User: The target is a metal-dependent transcriptional regulator from Thermoplasmata, possibly just one domain: MTTGRIEDYLEALNFIIKKKGYAKVKDIAAYFDISPSSVTEMFQKLEKQGFVNYEKYGGATLTKKGEKIAVNTRKKHDTIYQFLRIFDVPNEVANEDACRIEHVVHKKTMLRLTQFVSFINKYDKKPRWLEHFQQYYTTGSLPECERIEKNK
The starting minibinder is: QGISSDDRHFSDQYISRAKRRFKEGNLKSAERQLKMAKEIIDASKPTEEERNYYYGKIESLAKKVAERMKQ

The predicted pose of the binder on its target:
């Protein structure tokens, strides 16, 4: 079982618990589309590791330790998702790729990604250089004005 | 304003899995995943654009699932 799998579970648990107050085995099984027995095994493992409070028929809640991991994972996902959206990666694809990438990115890289997304979000409208990049990946060519302006 | 980041993320995950299950021929799972996505959007506050986007995607695939389930 990988660190990414644990993070996926904690993220899903946090979402469901925010909505319902607790997460039952069936809720998580439906989310991941896996067997209830697989979910029960994971809940027991997460409880042993101190991430959840699990009662077989009462459901699961997160410990403070588990919640911190879930929130941090969610933040990484949001940053990567927004980054991909800046480049017009479709919503569904950006979401799937963010889910895959979030578990393996070093915190120093995440810092710069977060800063870049924040920087772009301070514009009222798309910057011209980003519009020119969109033209480039659409046509294979730079705008005429950019070909004359070197090294900017 | 609009659906929350969490609601968008989890709705997108349900829709993505529904598409995968449909391609695999697991029509009951695809239907269940779409129901879960719809429940999130129903309980949220989507903008008109978000509403058209999410309900359009959900209903289009749900129709395909339902038609194959009749066979």
């Amino acid at each position: 079982m990988t660190t990414g799998r644990i993070e996926d579970y904690l993220e899903a648990l946090n979402f469901i618990i925010k909505k319902k107050g607790y997460a039952k085995v069936k809720d998580i099984a439906a989310y991941f589309d896996i067997s209830p027995s697989s979910v029960t095994e994971m809940f027991q493992k997460l409880e042993k590791q101190g991430f959840v409070n699990y009662e077989k028929y009462g459901g699961a809640t997160l410990t403070k330790k588990g919640e911190k991991i879930a929130v941090n994972t969610r933040k990484k996902h949001d940053t990567i998702y927004q980054f991909l959206r800046i480049f017009d990666v479709p919503n569904e694809v950006a979401n799937e790729d963010a889910c895959r990438i979030e578990h393996v990115v070093h915190k120093k890289t995440m810092l710069r990604l977060t800063q870049f997304v924040s920087f772009i979000n301070k514009y009222d409208k798309k910057p011209r250089w980003l519009e020119h990049f969109q033209q480039y990946y659409t046509t294979g060519s730079l705008p005429e004005c950019e070909r004359i302006e070197k090294n900017k | 304003q609009g659906i929350s980041s969490d609601d968008r993320h989890f709705s997108d995950q349900y829709i993505s899995r529904a598409k995968r299950r449909f391609k695999e021929g697991n029509l009951k799972s695809a239907e269940r995943q779409l129901k879960m996505a719809k429940e999130i959007i129903d309980a949220s506050k989507p903008t008109e654009e978000e509403r058209n986007y999410y309900y359009g995607k959900i209903e289009s695939l749900a129709k395909k699932v339902a038609e194959r389930m009749k066979q």
Where do they meet?

Reply: The mostly helical target site includes an aromatic patch (Phe15, Tyr31, Phe32), a loop carrying Asp33, and a polar stretch around Glu11, Arg74, His77 and Asn95. The binder faces it mainly with its first two helices. All structures and binding outcomes here are computed, not measured.

User: The first candidate changes binder phenylalanine 10 to leucine and arginine 21 to leucine, both in helix 1. Phe10 packs against target Glu11, Ala12, Phe15 and Tyr31, while Arg21 salt-bridges target Asp33. Does this favour binding?

Reply: It is predicted to disfavour it strongly, with no reliable pose. Losing the ring, the charge pair or both could be responsible.

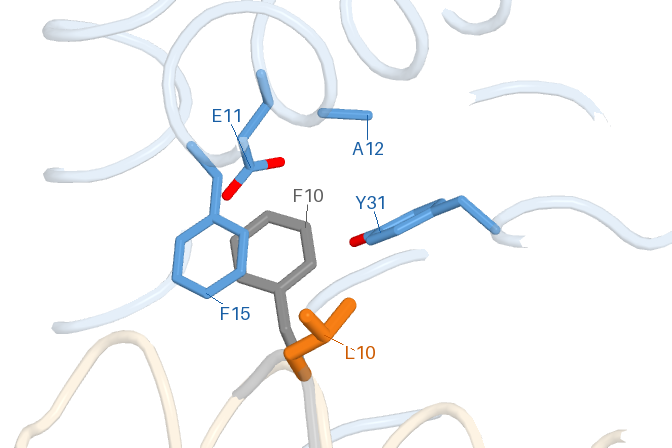
Phenylalanine 10 to leucine near target Glu11, Phe15 and Tyr31, with the old side chain gray, the new orange and target residues blue. Dashes in these pictures mark polar contacts in a single prediction; the text counts only contacts that most of the models share.

User: Would phenylalanine 10 to arginine, with serine 29 to phenylalanine, hurt the grip? Ser29, in helix 2, hydrogen-bonds to target Asp33.

Reply: Yes, predicted binding weakens greatly and the pose is uncertain. A charge may suit the aromatic patch poorly, and phenylalanine cannot replace serine's hydrogen bond.

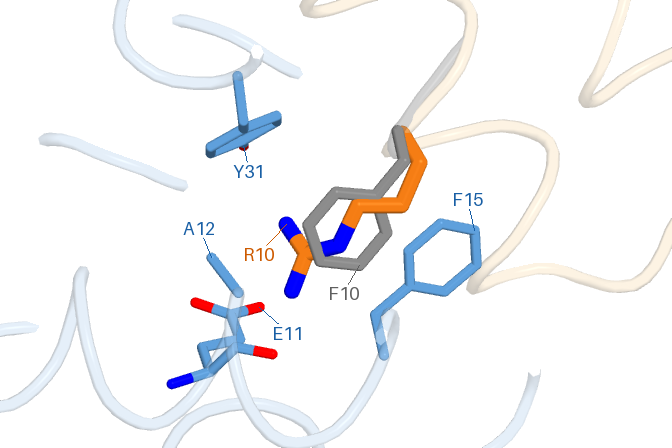
Phenylalanine 10 to arginine, overlaid on the earlier pose, near target Phe15 and Tyr31.

User: In helix 1, Asp7 salt-bridges target Lys19, and His9 hydrogen-bonds to target Glu11, His77 and Asn95 while resting against Arg74. How would aspartate 7 to asparagine with histidine 9 to threonine fare?

Reply: Likely worse than the working design. Asn7 only grazes target Phe15. Thr9 hydrogen-bonds to target Arg74, His77 and Asn95, but both it and binder Phe10 lose target Glu11. That loss, or the missing salt bridge, may explain it.

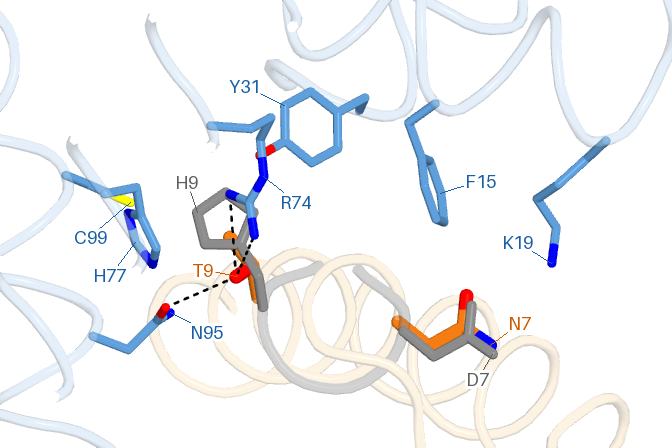
Histidine 9 to threonine and aspartate 7 to asparagine, with target Lys19, Arg74, His77 and Asn95.

User: Asp12, in helix 1, lies against target Asn95. Does aspartate 12 to glutamate, with phenylalanine 10 to leucine, help or hinder?

Reply: It hinders badly in the prediction, leaving no dependable pose. Glutamate preserves the charge, so suspicion falls on the lost ring.

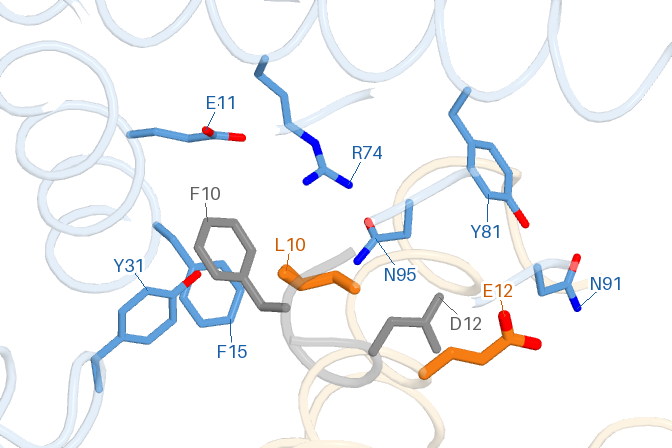
Phenylalanine 10 to leucine and aspartate 12 to glutamate, with target Phe15, Tyr31 and Asn95.

User: Would aspartate 7 to glutamine and phenylalanine 10 to tryptophan hurt, given their contacts with target Lys19 and the aromatic patch?

Reply: Yes, modelled binding weakens and placement is doubtful. Tryptophan is aromatic but perhaps too bulky, and glutamine gives up the salt bridge.

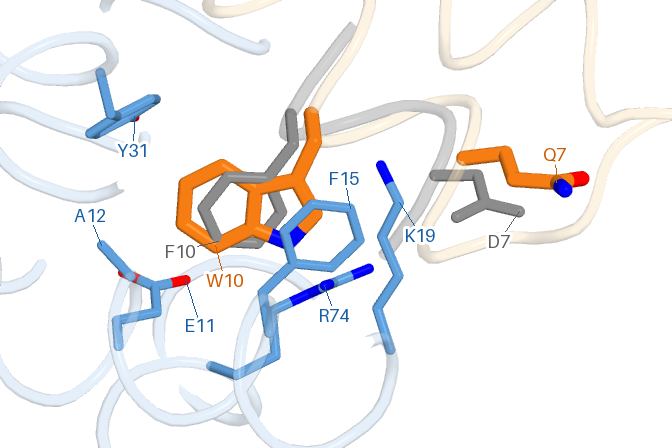
Phenylalanine 10 to tryptophan and aspartate 7 to glutamine, with target Phe15, Lys19 and Tyr31.

User: Gln13, a helical turn beyond Phe10, also touches target Tyr31. How would phenylalanine 10 to methionine with glutamine 13 to arginine compare?

Reply: Likely worse, without a trustworthy pose. Flexible methionine may be a poor substitute for a flat ring, though arginine could contribute.

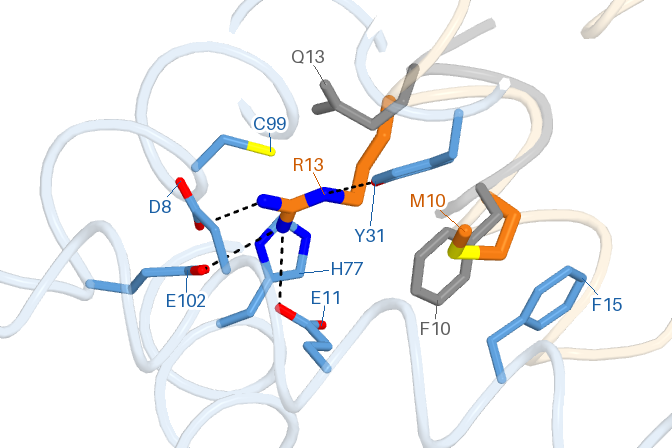
Glutamine 13 to arginine and phenylalanine 10 to methionine, with target Glu11, Phe15 and Tyr31.

User: Do arginine 21 to histidine and serine 29 to methionine favour binding? Both original residues engage target Asp33.

Reply: They are predicted to disfavour it. His21 hydrogen-bonds to that aspartate, Met29 merely leans on it, and binder Arg17 loses target Phe32. The carboxylate probably prefers its original charged and polar partners.

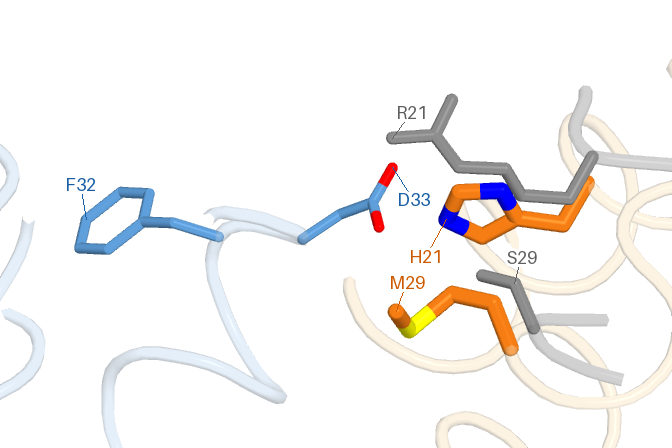
Arginine 21 to histidine and serine 29 to methionine beside target Phe32 and Asp33.

User: In helix 2, Arg32 salt-bridges target Asp33 and Ile40 packs against target Phe15. Would arginine 32 to glutamate with isoleucine 40 to methionine loosen the grip?

Reply: Yes, binding is expected to weaken, and no clear pose emerges. Glutamate plausibly turns attraction to the target aspartate into repulsion.

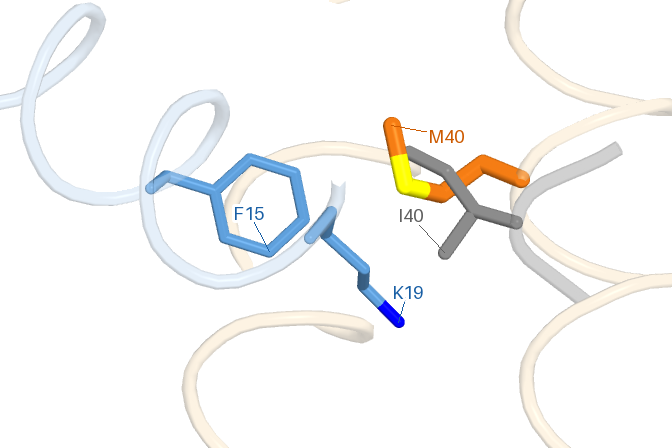
Isoleucine 40 to methionine near target Phe15 and Lys19.

User: How would histidine 9 to glutamine with arginine 32 to histidine fare? The originals meet the target's polar stretch and Asp33, respectively.

Reply: Likely far worse, with the pose unresolved. Glutamine lacks a ring for packing and histidine is mostly uncharged, so both contacts may suffer.

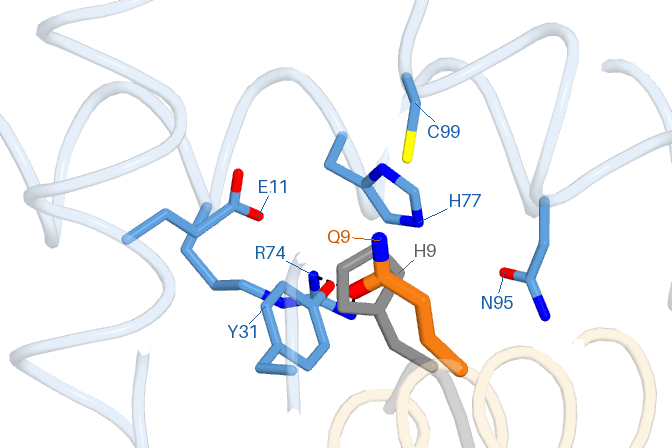
Histidine 9 to glutamine among target Glu11, Arg74, His77 and Asn95.

User: Tyr14, in helix 1, rests on target Tyr31, and Tyr53, in helix 3, brushes target Asn91 and Glu92. Do tyrosine 14 to phenylalanine and tyrosine 53 to phenylalanine help or hinder?

Reply: Neither, the prediction suggests. Phe14 keeps its packing and Phe53 makes no lasting contact, so both hydroxyls seem dispensable. Binder Arg17 loses target Phe32, and binder Lys57 loses its salt bridge to target Glu92, without evident cost.

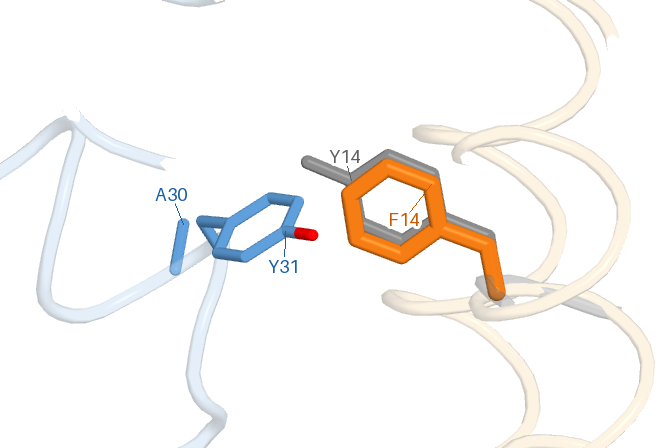
Tyrosine 14 to phenylalanine beside target Ala30 and Tyr31.

User: Would phenylalanine 10 to leucine with glutamine 13 to lysine hurt? Both original side chains touch target Tyr31.

Reply: Yes, computed binding drops sharply, with no convincing pose. Leu10 recurs in poor candidates with different partners, which points toward the missing ring.

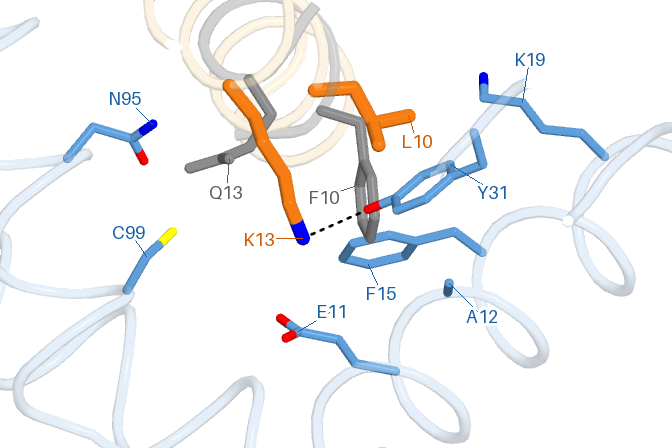
Phenylalanine 10 to leucine and glutamine 13 to lysine, with target Glu11, Phe15 and Tyr31.

User: Ser5, early in helix 1, hydrogen-bonds to target Arg74 and Asp78. How would serine 5 to glutamine fare with arginine 21 to glutamate, at the Asp33 salt bridge?

Reply: Likely far worse, and the binder cannot be placed reliably. An acid facing target Asp33 is a plausible cause, though glutamine's share is unknown.

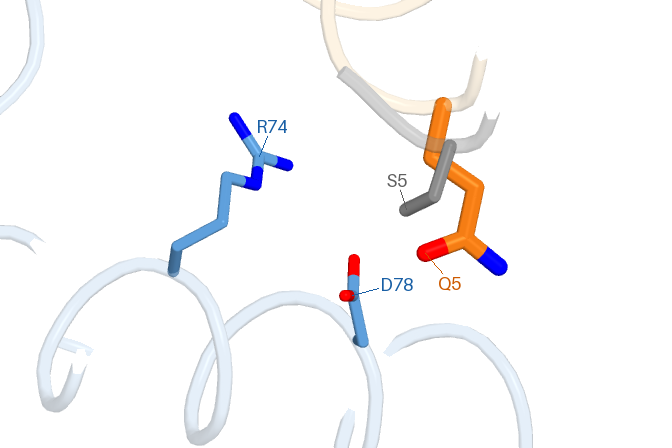
Serine 5 to glutamine near target Arg74 and Asp78.

User: Does phenylalanine 10 to leucine, at the aromatic patch, favour binding alongside aspartate 12 to arginine, beside target Asn95?

Reply: The pair is predicted to disfavour it heavily, with no settled pose. Either charge at position 12 gives that result alongside Leu10, again implicating leucine.

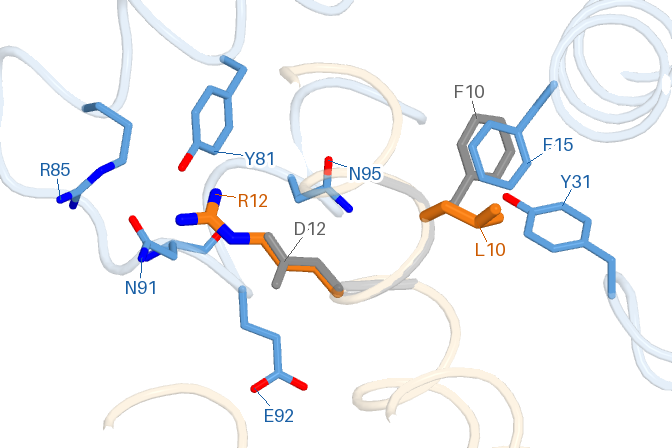
Phenylalanine 10 to leucine and aspartate 12 to arginine, overlaid on the earlier pose, with target Phe15, Tyr31 and Asn95.

User: Asp6, in helix 1, salt-bridges target Lys18 and Arg74 and touches Phe15. Would aspartate 6 to glutamate hurt, together with tyrosine 14 to methionine against target Tyr31?

Reply: No, predicted binding holds steady. Glu6 keeps the bridge to target Lys18 and packs against Phe15 and Arg74. Met14 still meets target Tyr31, and binder Met36 now packs on target Ala30 and Tyr31. This may offset binder Ser5 losing target Arg74 and binder Arg17 losing target Phe32.

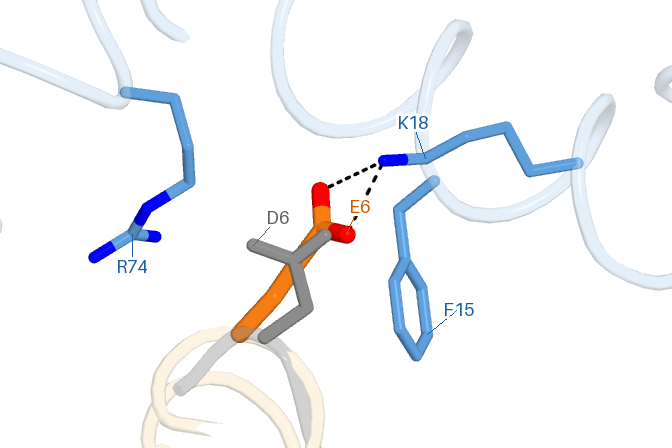
Aspartate 6 to glutamate with target Phe15, Lys18 and Arg74.

User: How would histidine 9 to arginine, in the polar stretch, fare with glutamine 13 to leucine, beside target Tyr31?

Reply: Likely far worse, with no credible pose. Arginine may crowd or repel target Arg74, although leucine could also matter.

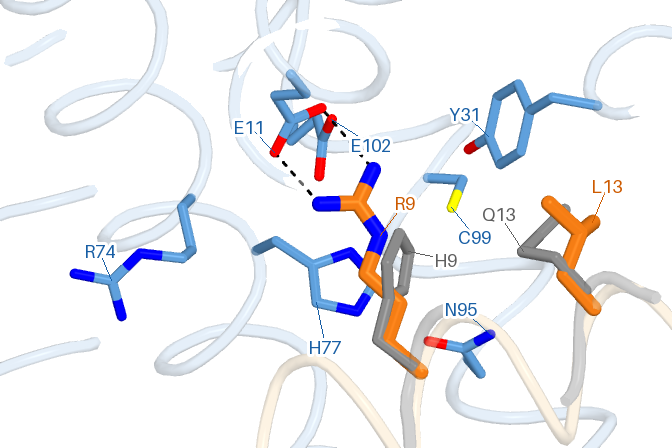
Histidine 9 to arginine and glutamine 13 to leucine, with target Glu11, Tyr31, Arg74 and His77.

User: Arg8, in helix 1, lies against target Tyr81, and Arg32 pairs with target Asp33. Do arginine 8 to valine and arginine 32 to tyrosine help or hinder?

Reply: They are expected to hinder, and the pose is uncertain. Valine has less reach, and tyrosine cannot form the salt bridge.

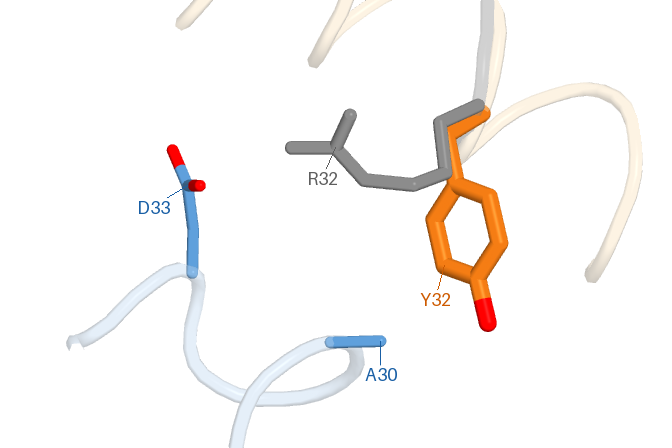
Arginine 32 to tyrosine near target Ala30 and Asp33.

User: Would serine 5 to glutamate with histidine 9 to tyrosine hurt? Ser5 bonds to target Arg74 and Asp78, and His9 to target Glu11, His77 and Asn95.

Reply: No, predicted binding improves greatly, and this becomes the working design. Glu5 keeps only a backbone hydrogen bond to target Arg74. Tyr9 hydrogen-bonds to target Glu11 and packs against Glu11, Arg74 and His77. Binder Arg17 gains packing on target Tyr31, and binder Arg21 gains bonds to the backbone of target Phe32 and Asp33, while binder Phe10 loses target Ala12. A larger ring with a polar tip may fit better, but neither change is tested alone.

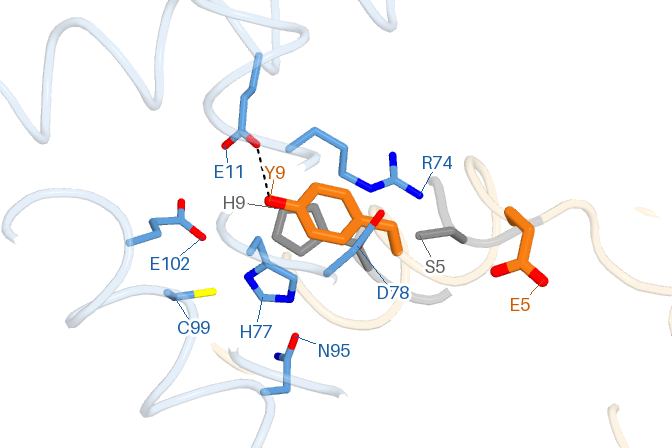
Histidine 9 to tyrosine and serine 5 to glutamate, with target Glu11, Arg74, His77 and Asp78.

User: In that design's helix 2, Gln33 hydrogen-bonds to the backbone of target Tyr31, and Met36 skims target Ala30. How would glutamine 33 to aspartate with methionine 36 to leucine fare?

Reply: Likely far worse than the working design, with no dependable pose. Aspartate lacks glutamine's hydrogen-bond donor and may repel target Asp33.

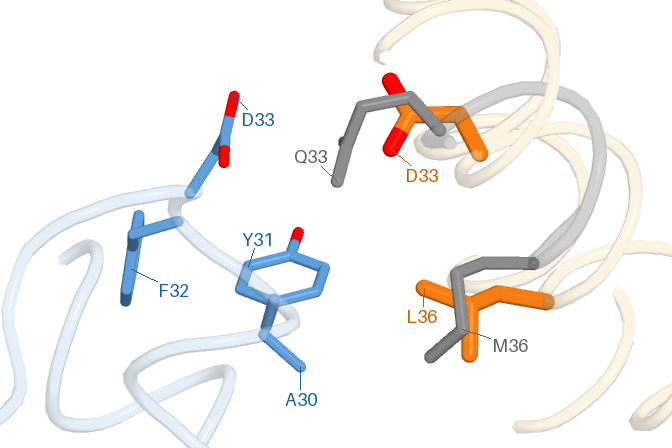
Glutamine 33 to aspartate and methionine 36 to leucine, with target Ala30, Tyr31 and Asp33.

User: Do aspartate 7 to glutamate and isoleucine 40 to leucine favour binding? The originals contact target Lys19 and Phe15, respectively.

Reply: They are predicted to favour it, and both carry forward. Leu40 still packs against target Phe15, while Glu7 has no persistent contact. Binder Gln33 gains packing on target Asp33, binder Asp6 loses target Phe15, and binder Arg8 approaches the like-charged target Arg74. These contacts don't readily explain the gain.

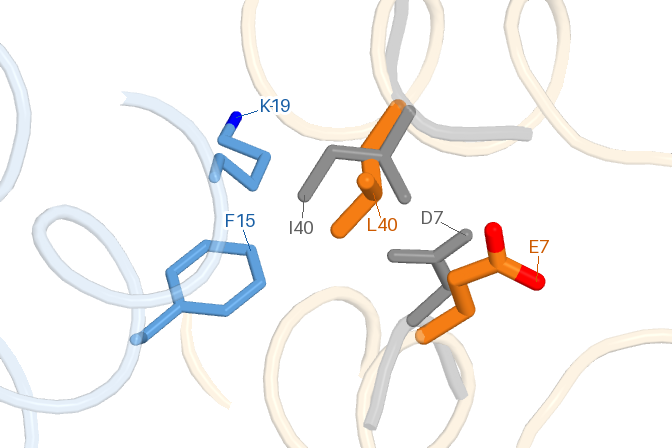
Isoleucine 40 to leucine and aspartate 7 to glutamate, with target Phe15 and Lys19.

User: Which design is best overall?

Reply: That last candidate, which carries Glu5, Glu7, Tyr9 and Leu40. It has a confidently modelled interface and is predicted to bind far better than the start: QGISEDERYFSDQYISRAKRRFKEGNLKSAERQLKMAKELIDASKPTEEERNYYYGKIESLAKKVAERMKQ

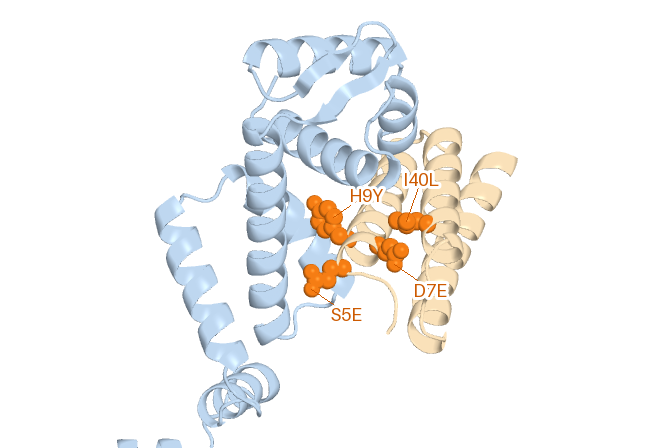
The final complex, with the target pale blue, the binder pale orange and side chains differing from the start as orange spheres.

User: What does this target want from a binder?

Reply: Since changes come in pairs, individual preferences are inferences. The predictions favour two rings on the binder's helix 1: Phe10 against target Phe15 and Tyr31, and Tyr9, paired with Glu5, against target Arg74 and His77 with a hydrogen bond to Glu11. Around target Asp33, they favour positive charges and hydrogen-bond donors, supplied by binder Arg21, Ser29, Arg32 and Gln33.

Binder position 6 suits an acid facing target Lys18, position 14 accepts tyrosine, phenylalanine or methionine, and position 40 suits leucine against target Phe15. The salt bridge from position 7 appears dispensable. The predictions argue against replacing Phe10, putting threonine, glutamine or arginine at position 9, removing the arginines around target Asp33, or placing acids beside it.